Biochemist: What surface of the target does this binder cover?

Structural biologist: It covers a patch of loops and flanking helices on the putative bacterial tautomerase YrdN, where prolines lie among charged side chains. The structures are computed rather than measured, and so is every verdict on whether a swap helps, harms or leaves binding alone.

Biochemist: The target sequence is: MPLLRFDLVEGRSDESLAALLDAAHAAMLDAFHVPADDRYQIVNEHPASRMVIKDTGLGIARTANVVVVQVTTRPRPQAQKVDFYARLARYLHERCGVDPADLMVSCVENTDEDWSFGHGRAQFLTGEL

The starting minibinder, 85 residues long, is our first reference: GLSVDEVIALYRRAFNGDMASWARFVFSLSDDEAEEYARLLQERLRRGEVPAEDRNYAHQARDRFEAVAALSDEDKEDYARAYGV

Here is the predicted structure of the unmutated complex.
């Protein structure tokens, strides 16, 4: 049930955004092995002046094509998260033309009690999931 | 074959760095065996028979078996190679 939030600079066409979201979904499926219909993606677009994405001294040059991805998920093995970072960079590059230097990813881990999928119910706690 | 409890424990070991043992087990299964493990895990979860500390492991193992049963043999080999098996 990973939730993916994308922060992008404005300017991509709807077709380009759809391809980006599809490639990211494929990378998530291939790394985390969730059901194919587990798709929760939100895109936020910003003026370039509202995205200040540095590199923590690593020498990574960003452009206006910068893509920041936040993944909210219950805990996943380190190997799956590492695999996801690599696949996401590769798929966005090969399928969407996003330079790997423009991709930044952060995972936020939570627990069963931190999810409600609707109706004011905590479905991981009620046994519905 | 492993019991459902042993499957959950095996997946928990991936969090301690042993993803290769998990991958090796998963890719030793036929599609029918993987589907059966997914069904057994789902049944345990629905009945509330998985301790709270293991629930995430059980969910992810179930999802894993469902995903694997849908893969071609080539895709399974690629997955196994990614985890060193």
């Amino acid at each position: 049930m990973p939730l993916l939030r994308f922060d992008l600079v404005e300017g991509r066409s709807d077709e380009s955004l759809a391809a980006l979201l599809d490639a990211a979904h494929a990378a998530m499926l291939d790394a985390f092995h969730v059901p194919a219909d587990d798709r929760y993606q939100i895109v936020n677009e910003h003026p370039a002046s509202r995205m200040v994405i540095k590199d923590t001294g690593l020498g990574i040059a960003r452009t206006a094509n910068v893509v920041v991805v936040q993944v909210t998920t219950r805990p996943r093995p380190q190997a799956q998260k590492v695999d996801f970072y690599a696949r996401l960079a590769r798929y966005l590059h090969e399928r969407c033309g996003v330079d790997p230097a423009d991709l930044m990813v952060s995972c936020v881990e939570n627990t069963d009690e931190d999810w409600s999928f609707g109706h004011g119910r905590a479905q991981f706690l009620t046994g519905e999931l | 074959g492993l019991s459902v409890d042993e499957v959950i424990a095996l997946y928990r070991r991936a969090f301690n760095g042993d993803m290769a043992s998990w991958a090796r087990f998963v890719f030793s299964l036929s599609d029918d065996e993987a589907e059966e493990y997914a069904r057994l895990l789902q049944e345990r979860l629905r009945r509330g028979e998985v301790p709270a500390e293991d629930r995430n492991y059980a969910h992810q193992a179930r999802d894993r078996f469902e995903a694997v049963a849908a893969l071609s043999d080539e895709d399974k080999e690629d997955y196994a190679r990614a985890y060193g098996v």

Each mutant is made from the reference, the best design so far, and compared with it. What does Phe15Met do in binder helix 1?

Structural biologist: It is predicted to weaken binding. An aromatic ring gives way to a flexible chain, but neither design can be placed reliably on the target, so contacts cannot tell us why.

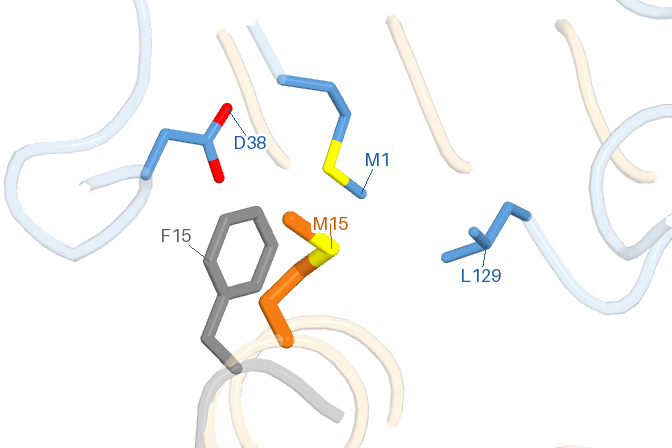
Phe15Met, with the old binder laid onto the new pose, shows the old side chain in gray, the new in orange, and target Met1, Asp38 and Leu129 in blue. These views use one predicted model apiece and draw its polar contacts as dashes; the discussion ignores those that don't recur across predictions.

Biochemist: And Arg55Tyr, in helix 4?

Structural biologist: The calculation disfavors it. The binder loses a positive charge, though its placement remains too uncertain for a structural explanation.

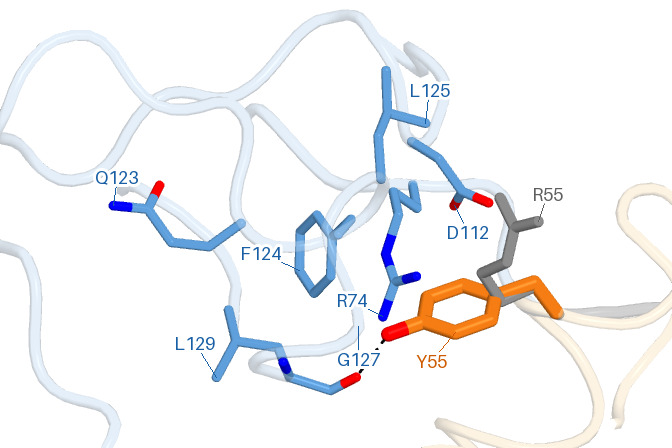
Arg55Tyr is shown with target Arg74, Asp112 and Phe124.

Biochemist: What about Asp75Lys, in helix 5?

Structural biologist: This swap is expected to enhance affinity, and the mutant becomes the reference. The binder now has a well-defined placement, with its Lys75 forming a salt bridge to target Asp30. The old aspartate may have repelled that acid, although its contacts are unknown.

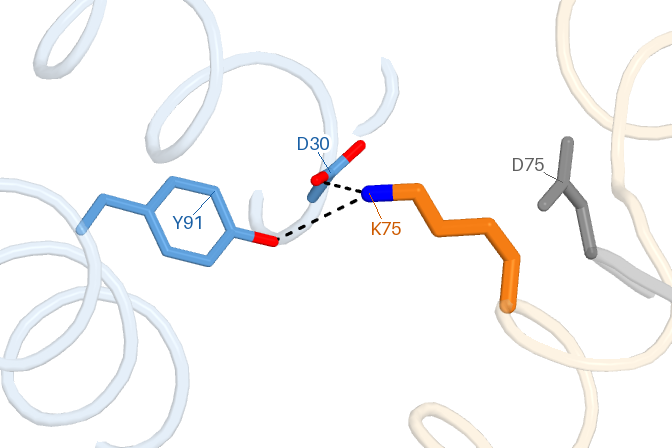
Asp75Lys appears with target Asp30 and Tyr91.

Biochemist: How does Met19Glu fare in helix 2?

Structural biologist: Predicted binding is about the same, so methionine stays. It rests against target Pro77, Ala79 and Gln80, whereas glutamate only grazes Ala79. Binder Tyr11 and Ala14 also lose their hold on this patch. The contacts don't explain why these losses cost so little.

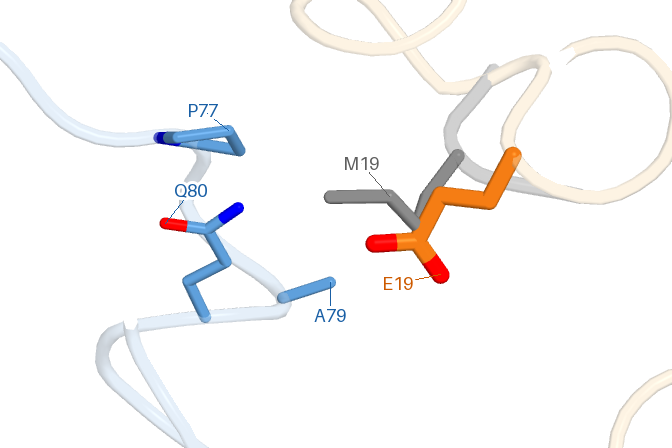
Met19Glu is drawn with target Pro77, Ala79 and Gln80.

Biochemist: What happens with Gln60Ser, in helix 4?

Structural biologist: It is expected to be a far weaker binder. Binder Gln60 hydrogen-bonds to the backbone of target Pro75 and lies against target Arg76. Serine is probably too short to do the same, and the model no longer settles on a dependable arrangement of the complex.

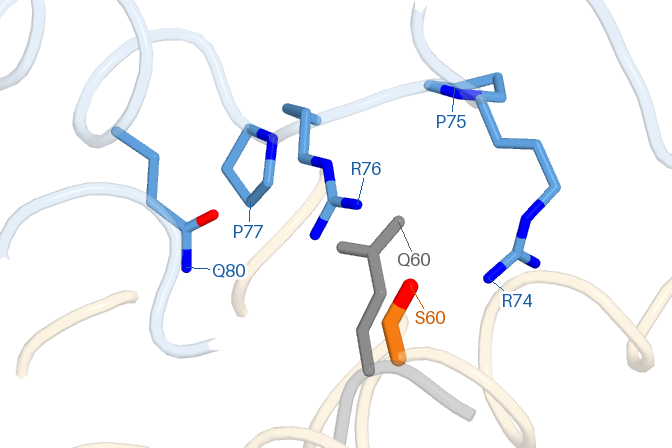
Gln60Ser is shown with target Pro75, Arg76 and their neighbors.

Biochemist: And Arg64Ser, a turn along that helix?

Structural biologist: That is predicted to strengthen binding, so it joins Asp75Lys in the reference. The arginine leans on target His33 and hydrogen-bonds to it; with serine, the hydrogen bond runs between the two backbones. A small side chain may let the helix sit closer to this loop, even though binder Asp63 now approaches the like charge of target Asp38.

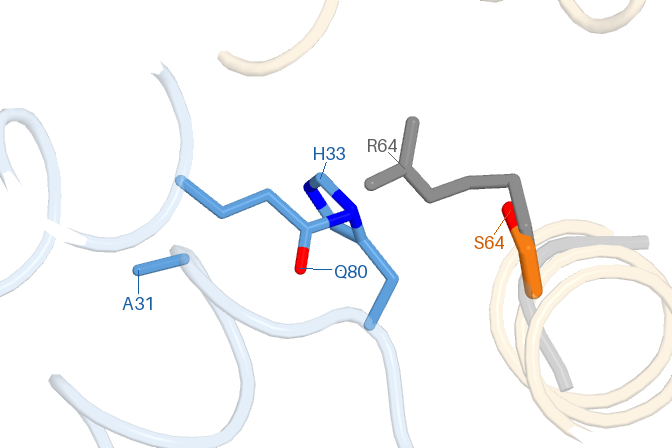
Arg64Ser appears with target Ala31, His33 and Gln80.

Biochemist: What does Asp78Gln do in helix 5?

Structural biologist: It is expected to reduce affinity. Binder Asp78 sits near the negative target Asp30 but forms a salt bridge with target Arg87. Glutamine makes no lasting contact, and several contacts shift elsewhere. Losing the bridge seems to outweigh relieving the repulsion.

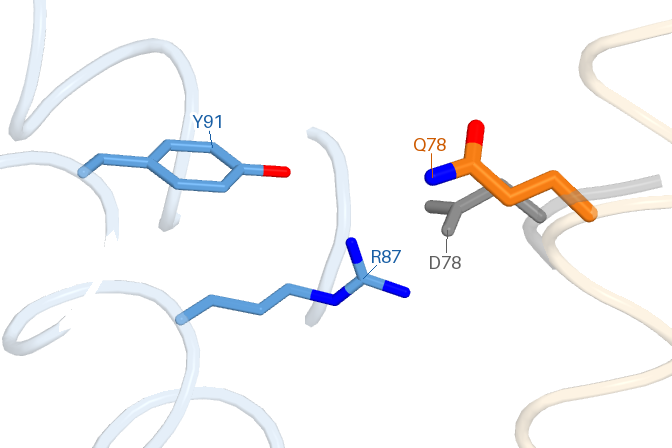
Asp78Gln is drawn with target Arg87 and Tyr91.

Biochemist: Back in helix 1, how about Phe15Trp?

Structural biologist: Predicted binding is weaker. Either ring lies against target Pro75, Arg76 and Pro77, but with tryptophan, binder Tyr11 and Ala14 lose target Pro77, and binder Met19 loses target Ala79. The larger ring may displace its neighbors. Since methionine is also disfavored, phenylalanine seems the best fit of the three in size and shape.

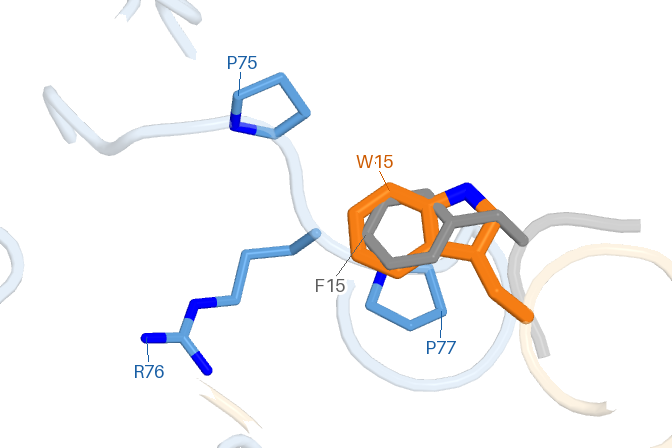
Phe15Trp is shown with target Pro75, Arg76 and Pro77.

Biochemist: What comes of His59Arg, in helix 4?

Structural biologist: The calculation strongly disfavors it. Binder His59 nestles against target Arg74 and Phe124, hydrogen-bonding to Arg74 and the backbone of target Leu129. Arginine gains a salt bridge to target Asp112 but puts a positive charge beside Arg74. Meanwhile, binder Arg55 loses its own bridge to Asp112, and binder Asn56 comes away from Arg74. The new bridge apparently just replaces an existing one while adding repulsion.

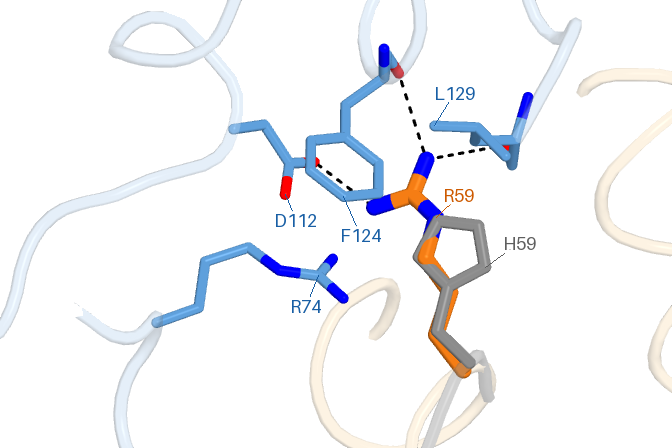
His59Arg appears with target Arg74, Asp112, Phe124 and Leu129.

Biochemist: And Asp78Met, in helix 5?

Structural biologist: This mutant is expected to be a weaker binder. Like glutamine, methionine gives up the salt bridge to target Arg87 and finds no stable partner. Both results suggest that the negative charge matters here.

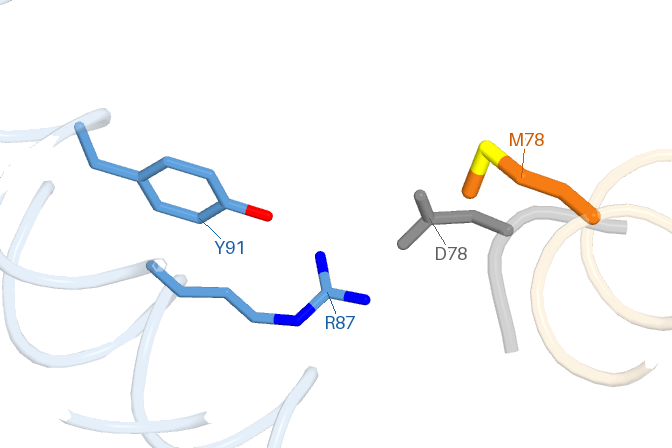
Asp78Met is drawn with target Arg87 and Tyr91.

Biochemist: How does Asp63His turn out in helix 4?

Structural biologist: It is predicted to weaken binding greatly. Binder Asp63 touches target Pro35 near the like-charged target Asp38. Histidine removes that pairing and adds contact with target Val34, so the local contacts don't explain the result. The cost may lie further off, where binder Arg55 loses its bridge to target Asp112 and binder Asn56 its contact with target Arg74.

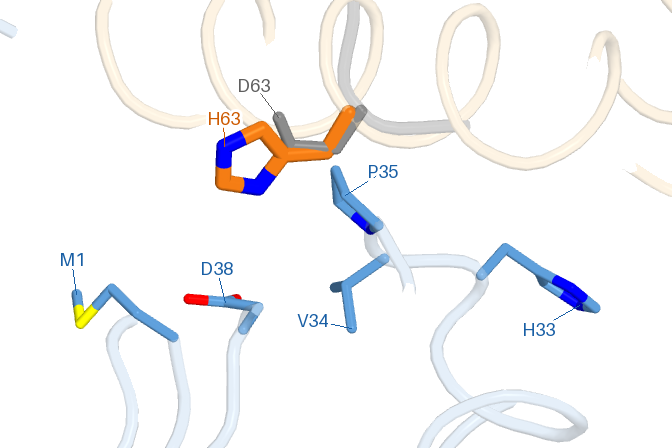
Asp63His is shown with target Val34, Pro35 and Asp38.

Biochemist: What about Tyr79Gln, in helix 5?

Structural biologist: Expected affinity is essentially unchanged, and the reference keeps tyrosine. Both side chains rest on target His33, and glutamine also reaches target Asp30. An aromatic ring appears dispensable here.

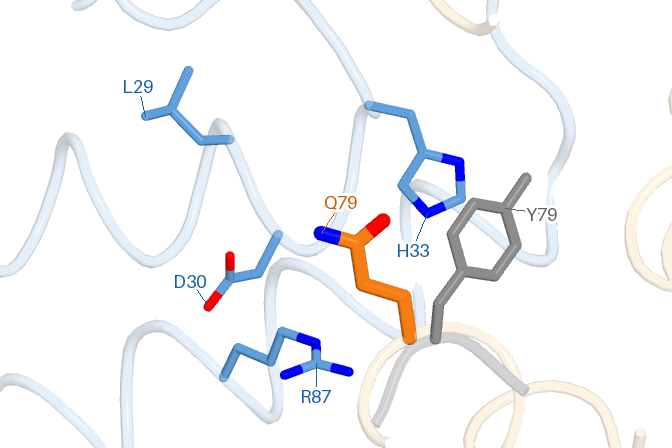
Tyr79Gln appears with target Asp30, His33 and Arg87.

Biochemist: And Tyr57Asn, in helix 4?

Structural biologist: The calculation has no real preference, so the reference stands. Neither residue consistently touches the target, which probably explains the tolerance.

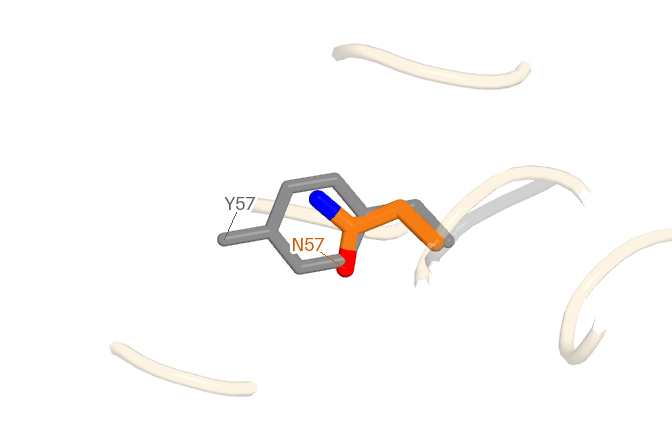
Tyr57Asn is shown with no target residue close enough to draw.

Biochemist: What does Gln60Asn do in the same helix?

Structural biologist: It is expected to reduce affinity. Asparagine keeps the hydrogen bond to the backbone of target Pro75 but no longer lies against target Arg76. It bonds to target Arg74, which loses its hydrogen bond with binder His59 and its packing with binder Asn56. Together with the serine mutant, this suggests that glutamine's reach matters as well as its amide.

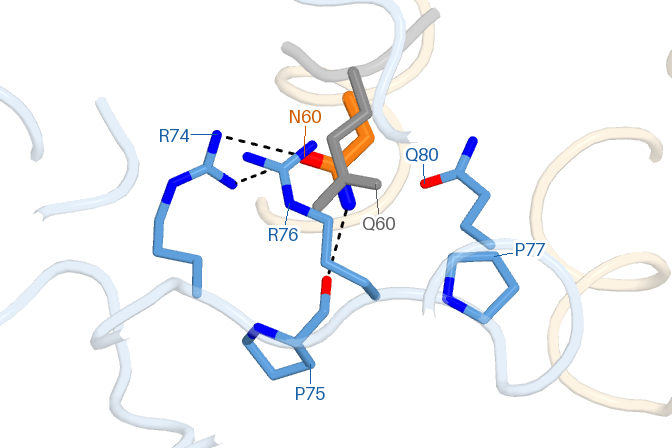
Gln60Asn is drawn with target Arg74, Pro75 and Arg76.

Biochemist: How about Ser64Leu, also in helix 4?

Structural biologist: Computed binding is weaker. Leucine presses against target His33, but the bond between the backbones disappears, as does the hydrogen bond from binder His59 to target Leu129. Both leucine and arginine rank below serine, consistent with bulk obstructing a close approach.

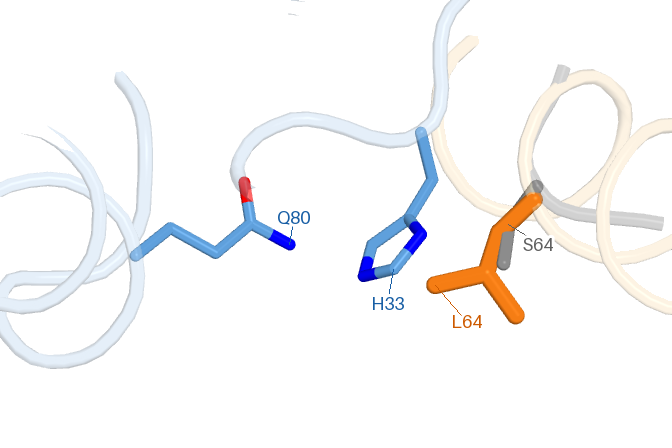
Ser64Leu appears with target His33 and Gln80.

Biochemist: And Ala82Thr, in helix 5?

Structural biologist: It is predicted to strengthen binding greatly, and this mutant becomes the reference. Alanine only brushes target Asp83 and Arg87, whereas threonine hydrogen-bonds to Arg87. Binder Glu66 also settles against target Pro35, and binder Lys75 against target Asp30. The new bond plausibly secures helix 5; the Glu66 contact alone is an unlikely cause, since disfavored mutants gain it too.

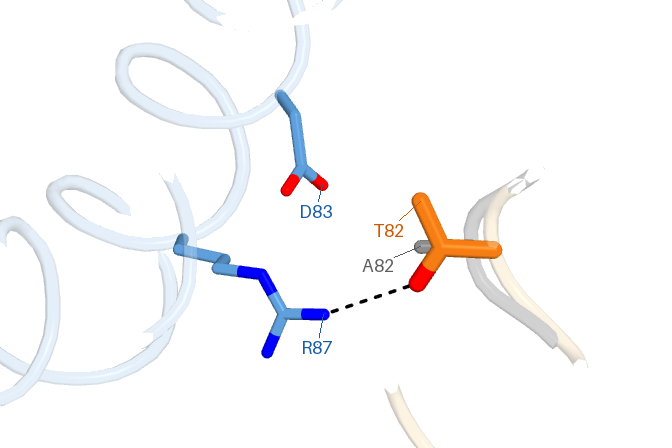
Ala82Thr is shown with target Asp83 and Arg87.

Biochemist: Which design ranks highest overall?

Structural biologist: Asp75Lys+Arg64Ser+Ala82Thr, which has a confidently modelled interface and is expected to be a far stronger binder than the start. Its sequence is: GLSVDEVIALYRRAFNGDMASWARFVFSLSDDEAEEYARLLQERLRRGEVPAEDRNYAHQARDSFEAVAALSDEKKEDYARTYGV

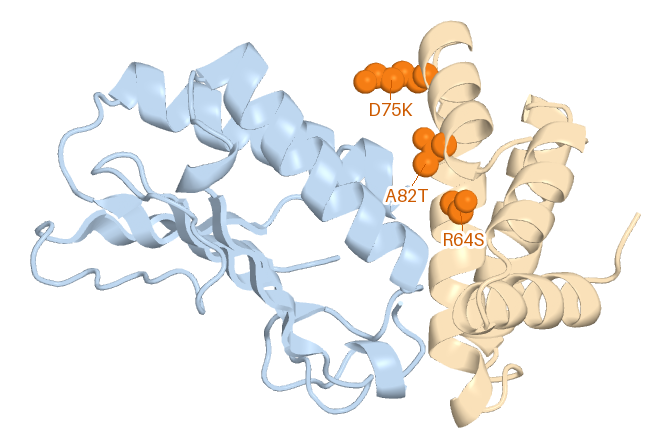
The whole final complex has the target in pale blue and the binder in pale orange, with the side chains from Asp75Lys+Arg64Ser+Ala82Thr as orange spheres.

Biochemist: So what does this target want from a binder?

Structural biologist: On binder helix 5, the predictions favor complementary charges and hydrogen bonds: Lys75 facing target Asp30, with an acid at 78 and threonine at 82 engaging target Arg87. On helix 4, they favor a small residue at 64 beside target His33, the long amide of Gln60 reaching the backbone of target Pro75, His59 against target Arg74, and Arg55 paired with target Asp112. They also prefer binder Asp63 to histidine, despite the acid nearby. On helix 1, they favor Phe15 covering the target loop from Pro75 to Pro77.

Binder positions 19, 57 and 79 tolerate the swaps tried. The calculations argue against bulk at binder position 64, a shorter side chain at 60, arginine at 59, a larger ring at 15 and a neutral residue at 78. Any new contact needs weighing against those it disturbs elsewhere.